The target is a putative tyrosine phosphatase from Cyanophyceae.

Target sequence: MMLCARAILSKAHSLNANWFCGTINDTKLYRLMNATLGIKAIVSVMDDPSNLDLYKQAEIPYRWLPTKGGTAPSPEQVQELQSFVDKQNQLGNAVAVHCTSGNRRTGTMLAAYLIQSGMLYDDAMHVIQTANPNAELREAQTNFLQALAKQ

Starting minibinder: QNFTHEVEVSVVSKEGIIGLVIRFDDDTLELQIIVSGERSIEELREIIEKILARLGVTEYEFSIP

The predicted pose of the binder on its target:
């Protein structure tokens, strides 16, 4: 299910690159998402560590699970994601998972999480494509997920 | 429409996965919510309205793509 809202900004609403910093990890954006969606923790799948200092300074629980664009994560990274997300969800906290742009690495990591938690490959892919229809995974990523599902 | 900025986030909770996309330029903001599971349009609208209120945005239009 999808809903879109569009607004015309006035000059009094100073939304600029510094406000968002191109990521959810800007302190103002993080606090907005915390207040509305209950996000208390972050997983970054970017191979660029530059945002981690912001998370540390804001005292946001986080994990850094870096992957190169277009590549699959390791099984160890999927296990760490599962442990972290499950712990946070047990505490009643939502977890934000992000990369720079496009959701290939994010989609791969989340599909791996669902498969590792017992979901069938086709069902996990349906969930990810429904939640983020722009996530077009690469062959290396789908090969990894299919292999993971065979275990 | 030529947005200069985009933020994409997946939110994972016990209730499922939510895709959130925020796109904006100097004049326009677009906020898109996509969910995997049964949520009503009213629940999604309430989430969007809370976000927009905290951003100080008072004039907006909803659509279902």
């Amino acid at each position: 299910m999808m809903l879109c809202a569009r607004a015309i900004l006035s000059k009094a609403h100073s939304l600029n690159a510094n406000w968002f910093c191109g990521t959810i990890n800007d302190t103002k954006l993080y606090r907005l998402m915390n207040a509305t969606l209950g996000i208390k923790a972050i997983v970054s799948v970017m191979d660029d560590p530059s945002n981690l200092d912001l998370y540390k300074q804001a005292e946001i629980p986080y994990r850094w699970l870096p992957t190169k664009g277009g590549t699959a994560p390791s099984p160890e990274q999927v296990q760490e994601l599962q442990s972290f997300v499950d712990k946070q969800n047990q505490l009643g906290n939502a977890v934000a998972v992000h990369c720079t742009s496009g959701n290939r690495r994010t989609g791969t990591m989340l599909a791996a999480y669902l498969i590792q938690s017992g979901m069938l490959y086709d069902d996990a892919m349906h969930v990810i494509q429904t939640a983020n229809p722009n996530a077009e995974l690469r062959e290396a990523q789908t090969n990894f997920l299919q292999a993971l599902a065979k275990q | 429409q030529n947005f200069t900025h985009e933020v994409e986030v997946s939110v994972v909770s016990k209730e499922g996965i939510i895709g959130l996309v925020i796109r904006f330029d100097d004049d326009t903001l677009e906020l898109q919510i996509i969910v995997s599971g049964e949520r009503s349009i009213e629940e999604l609208r309430e989430i969007i309205e809370k976000i927009l209120a905290r951003l100080g945005v008072t004039e907006y239009e909803f659509s279902i793509p």

Every structure and outcome here is a prediction from a modeled interface, not a measurement.

Problem: The starting binder is the first parent. How does it fare with I41W+I51K?

Solution: The pair is predicted to be deleterious and is dropped. In the parent, these helix isoleucines touch target M1 (position 41) and L32 and T36 (position 51). The variant has no reliable placement, so added bulk or charge on this largely nonpolar face is only a possible cause.

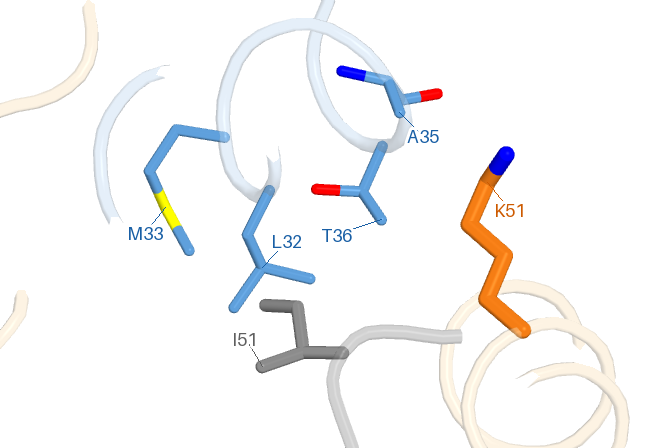
I51K beside target L32, M33, A35 and T36, overlaid on the parent's pose, with the old side chain gray, the new orange and the target blue. Here and below, any dashes link polar atoms that lie close in one sampled model; the discussion ignores those that don't recur across predictions.

Problem: What does S10F+S63M do?

Solution: This variant comes out ahead in the prediction and becomes the parent. Binder F10 keeps serine's backbone hydrogen bond to target V97 and adds packing against T106, L110, I128 and A131. On another strand, position 63 switches backbone partners from target C4 to R6 and touches I8. Added nonpolar contact may help, but the binder also moves, so neither change earns separate credit.

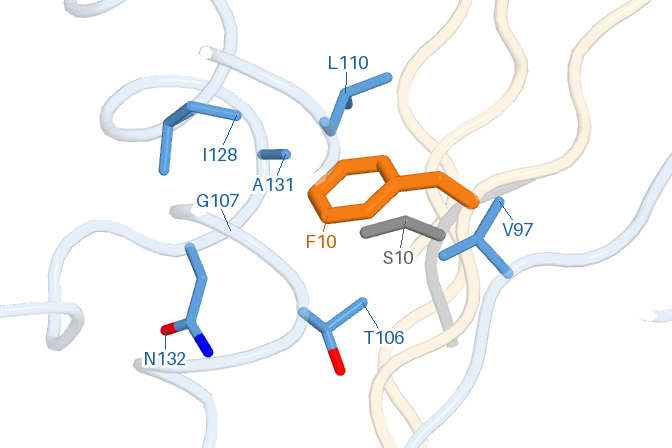
S10F among target V97, T106, L110, I128 and A131.

Problem: How does V12Q+I51W compare?

Solution: It is predicted to be damaging, and the parent stays. Binder V12 lies against target V85 and Y113, with backbone bonds to N89 and V95, while I51 meets L32 and T36. Polar glutamine or bulky tryptophan may fit poorly, though the variant's placement is too uncertain to tell.

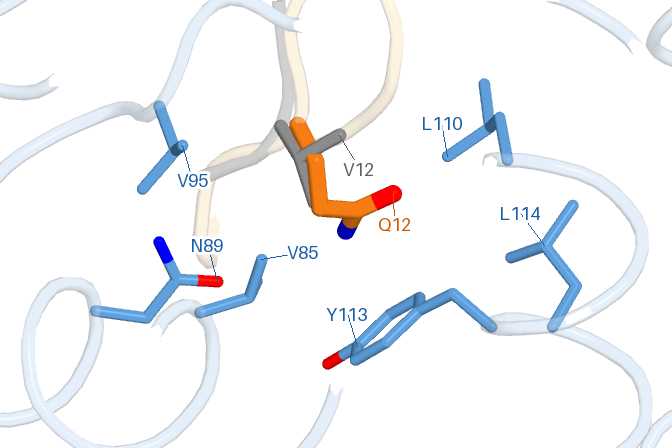
V12Q near target V85, N89, V95 and Y113.

Problem: What follows from R54A+L55N in the binder's helix?

Solution: The prediction is neutral, leaving the parent in place. Alanine gives up arginine's contact with target A35 and only grazes L32, while asparagine keeps W19 but loses F20. These contacts appear dispensable here.

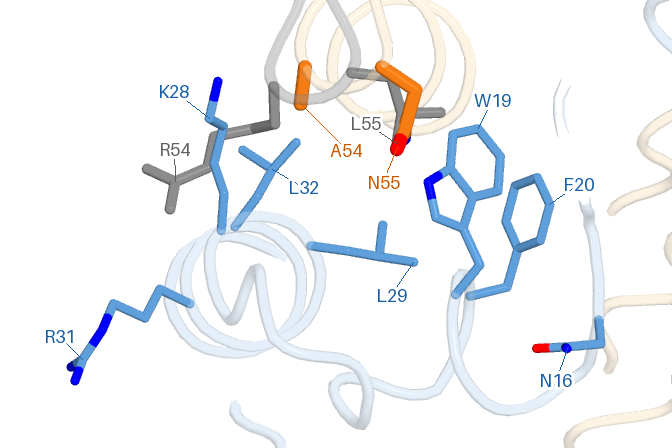
R54A+L55N beside target W19, F20 and L32.

Problem: What about E59I+E61I?

Solution: The variant falls behind in the prediction and is discarded. Binder E59, in a loop, only brushes target L9, and E61 pairs its backbone with target I8. Isoleucine could make that same bond, so the contacts do not explain why the model finds no dependable pose.

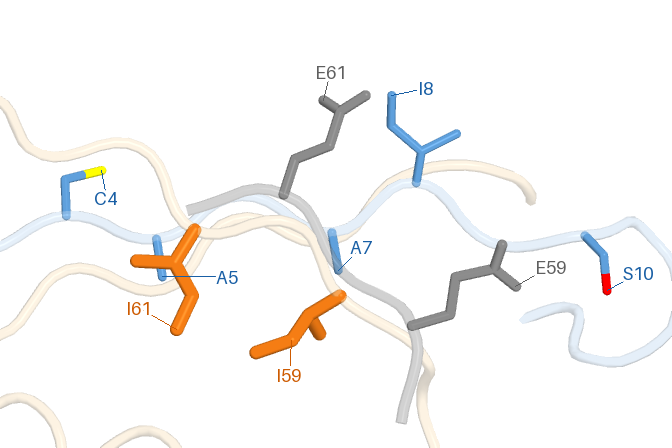
E59I+E61I near target A7, I8 and S10.

Problem: How does E6R+V12L fare?

Solution: It is predicted to be tolerated, without replacing the parent. Arginine loses glutamate's hydrogen bonds to target N103 and N132, though it still rests against N132. Leucine preserves valine's contacts and reaches target V97, suggesting room for a slightly larger hydrophobic side chain.

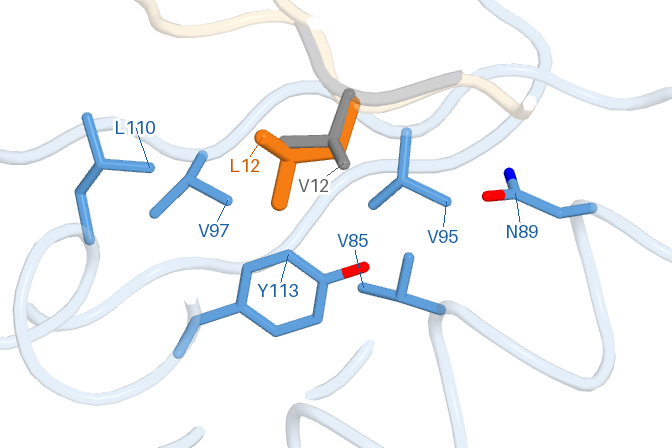
V12L among target V85, V95, V97 and Y113.

Problem: What is the effect of F10I+I33Q?

Solution: The predicted effect is deleterious, so neither change is kept. Binder F10 occupies the pocket around target L110 and I128, and I33 pairs its backbone with target A5. No trustworthy pose emerges. Isoleucine's branching may suit the pocket poorly, or glutamine may unsettle the strand.

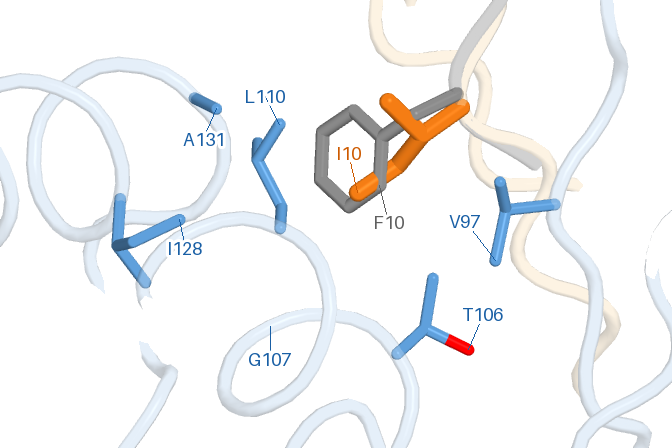
F10I beside target T106, L110, I128 and A131.

Problem: Where does D25Y+L29N stand?

Solution: It comes out far ahead in the prediction and is the new parent. Position 25 has no persistent target contact before or after. Binder N29 retains leucine's backbone bond and packing with target L9 but loses F20. The binder resettles, bringing its H5 and V7 against target F20. The benefit may come from that repositioning, since the changed residues' own contacts do not explain it.

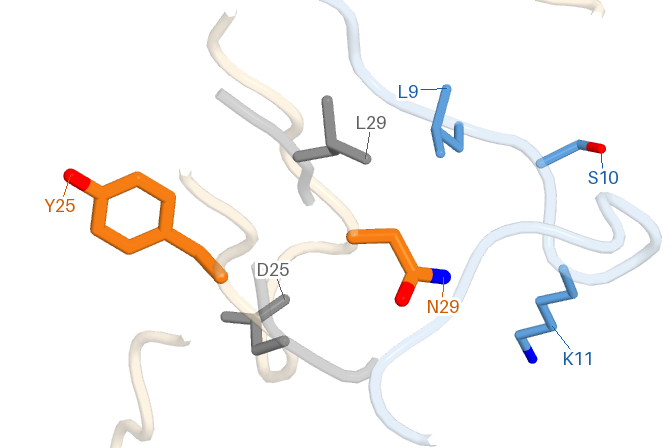
D25Y+L29N near target L9, S10 and K11, with the earlier binder overlaid on the new pose.

Problem: What happens with K14R+I33V?

Solution: Both together are predicted to be neutral, and the parent stands. Loop residue 14 still touches target N89, and strand residue 33 still bonds to the backbone of target A5. These conservative changes preserve charge and strand preference, respectively.

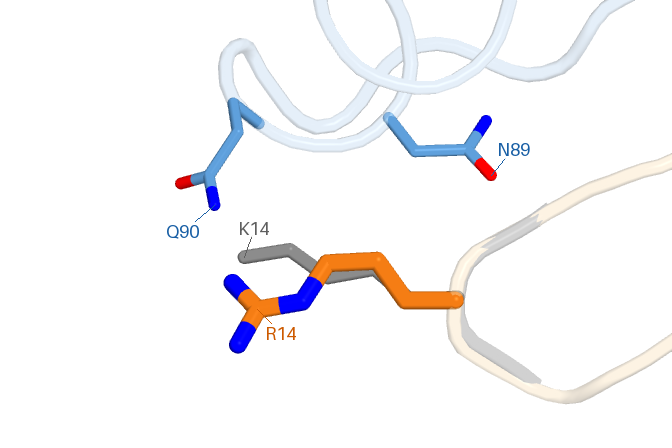
K14R beside target N89 and Q90.

Problem: How does F10A+S13D compare?

Solution: The prediction is about level, so the parent remains. Alanine loses the ring's packing, including target L110 and I128, but keeps the backbone bond to V97. Aspartate touches target A94 as serine does. In this parent, strand pairing may matter more than filling the pocket.

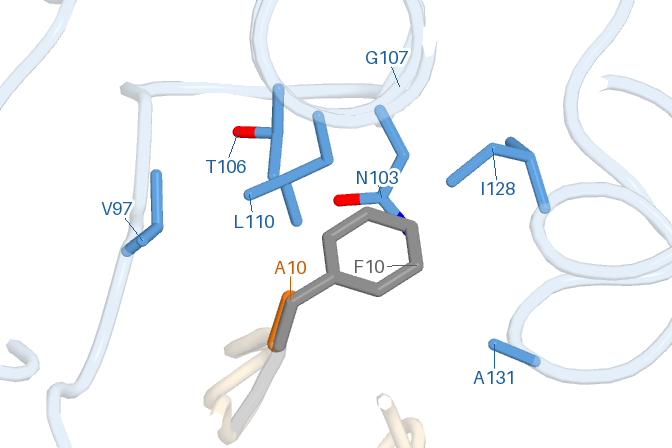
F10A among target V97, T106, L110 and I128.

Problem: What does E8K+R39K do?

Solution: It is predicted to be tolerated but is not adopted. Strand residue 8 only skims the region of target H98 and N103 with either charge, and loop residue 39 stays marginal to target M1. Such glancing contacts probably impose little preference.

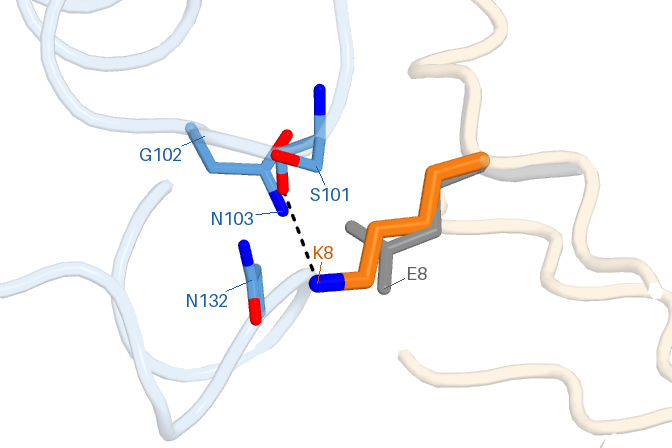
E8K near target S101, G102, N103 and N132.

Problem: What comes of E30W+E38D?

Solution: The predicted result is neutral, and the parent is retained. Tryptophan gives up the salt bridge to target R6 but lies along R6, A7 and I8. The shorter aspartate loses a hydrogen bond to target H126 and only grazes T130. New packing may offset the lost polar bonds.

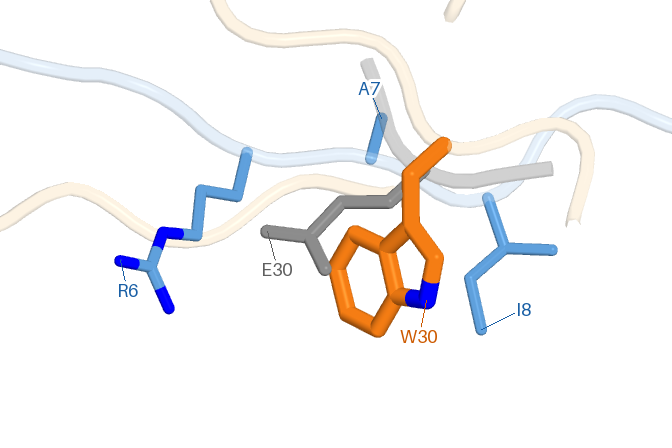
E30W alongside target R6, A7 and I8.

Problem: How does K14N+S36Y fare?

Solution: This variant is predicted to be damaging and is set aside. Asparagine adds a hydrogen bond to the backbone of target N89, and tyrosine adds P133 to serine's contacts with target M2 and A131. However, binder G19 loses its backbone bond to A131, and F10 loses I128. Neutral variants lose these too, so the cause is unclear.

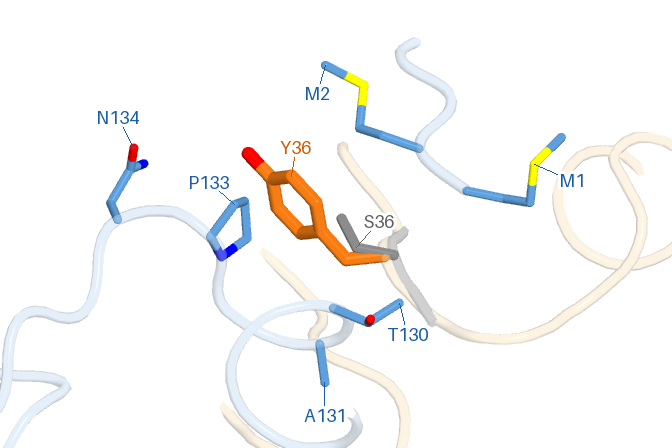
S36Y near target M2, A131 and P133.

Problem: What about F10N+E30D?

Solution: It draws level in the prediction, and the parent carries on. Binder N10 keeps the backbone bond to target V97, touches T106 and L110, and hydrogen-bonds to N132, suggesting that the pocket accepts a small polar group. Binder D30 loses target I8 but preserves the R6 salt bridge.

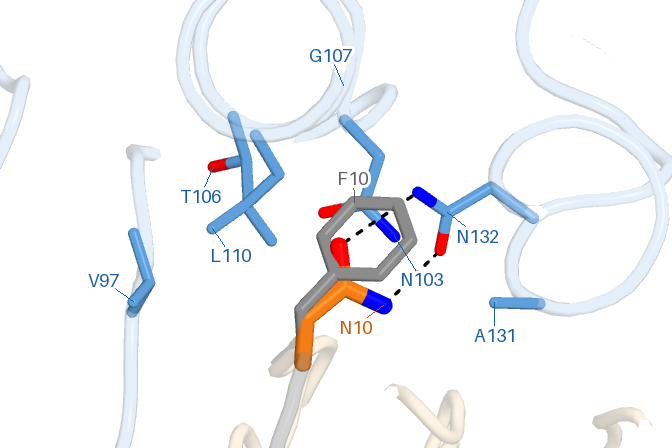
F10N among target V97, T106, L110 and N132.

Problem: What follows from T4R+F62L?

Solution: The pair is predicted to be beneficial and is carried forward. Position 4 makes no lasting target contact either way. Strand residue L62 keeps target A5 but loses L3, while binder I48 gains A5 and F24 gains L9 and L15. The smaller side chain may let its neighbors settle, although its effect is not isolated.

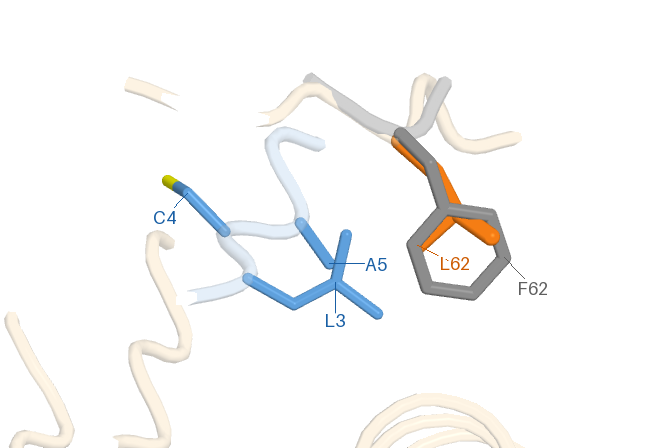
F62L beside target L3, C4 and A5.

Problem: How does V9F+I17Y compare?

Solution: It comes out behind in the prediction and is dropped. Phenylalanine reaches target L29 and M33, where valine makes only glancing contact. Tyrosine keeps target L114 and V127 but loses L110. Binder E8 loses its hydrogen bond to target N103, and F10 loses I128 and N132, so the larger rings may be displacing the strand.

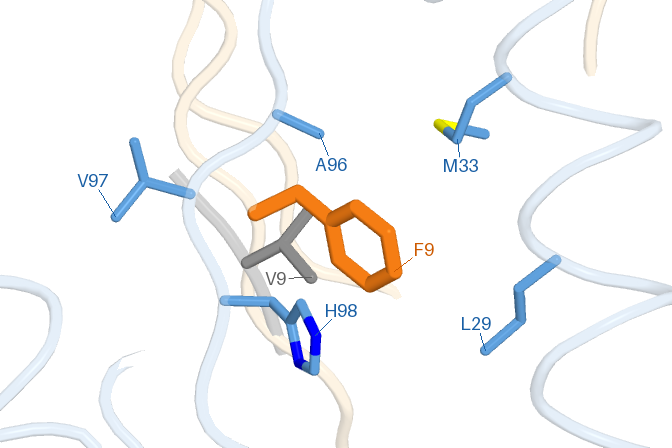
V9F near target L29, M33, A96 and V97.

The best design, predicted to be far ahead of the start and with a confidently modeled interface, carries T4R+S10F+D25Y+L29N+F62L+S63M: QNFRHEVEVFVVSKEGIIGLVIRFYDDTNELQIIVSGERSIEELREIIEKILARLGVTEYELMIP

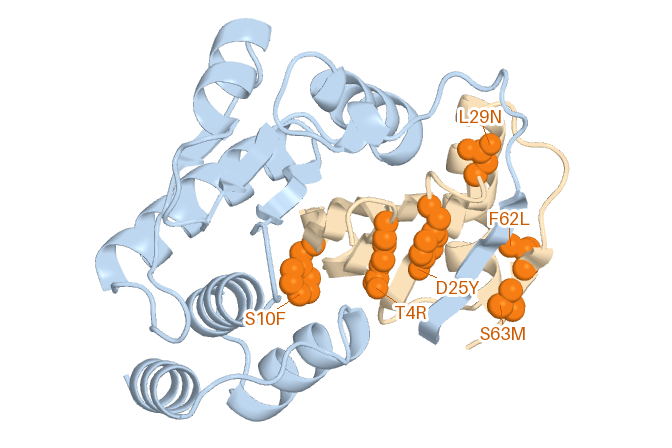
The final complex, with the target pale blue, the binder pale orange and side chains that differ from the start as orange spheres.

The predictions favor a binder that pairs its strands with the target's. Binder positions 10 and 12 bond to the backbone of target V97 and V95, while positions 29 to 37 and 61 to 63 pair along target M1 to L9. Around this framework they favor hydrophobic side chains: valine or leucine at 12 against target V85, isoleucine at 17 against L110 and L114, isoleucine at 41 against M1, and isoleucine at 51 against L32 and T36. Binder I22 and F24 cover target F20, and the best design has asparagine at 29 and leucine at 62.

Position 10 is more flexible than its many contacts suggest, accepting alanine or asparagine as well as phenylalanine. Position 30 accepts an acid or tryptophan against target R6, and positions 8, 39, 54 and 55 also tolerate change.

The predictions argue against large aromatics at 9, 17, 36, 41 and 51, lysine at 51, glutamine at 12 or 33, asparagine at 14, and isoleucine at 10, 59 or 61. Each appears only within a pair, so these cautions apply most firmly to the combinations tested.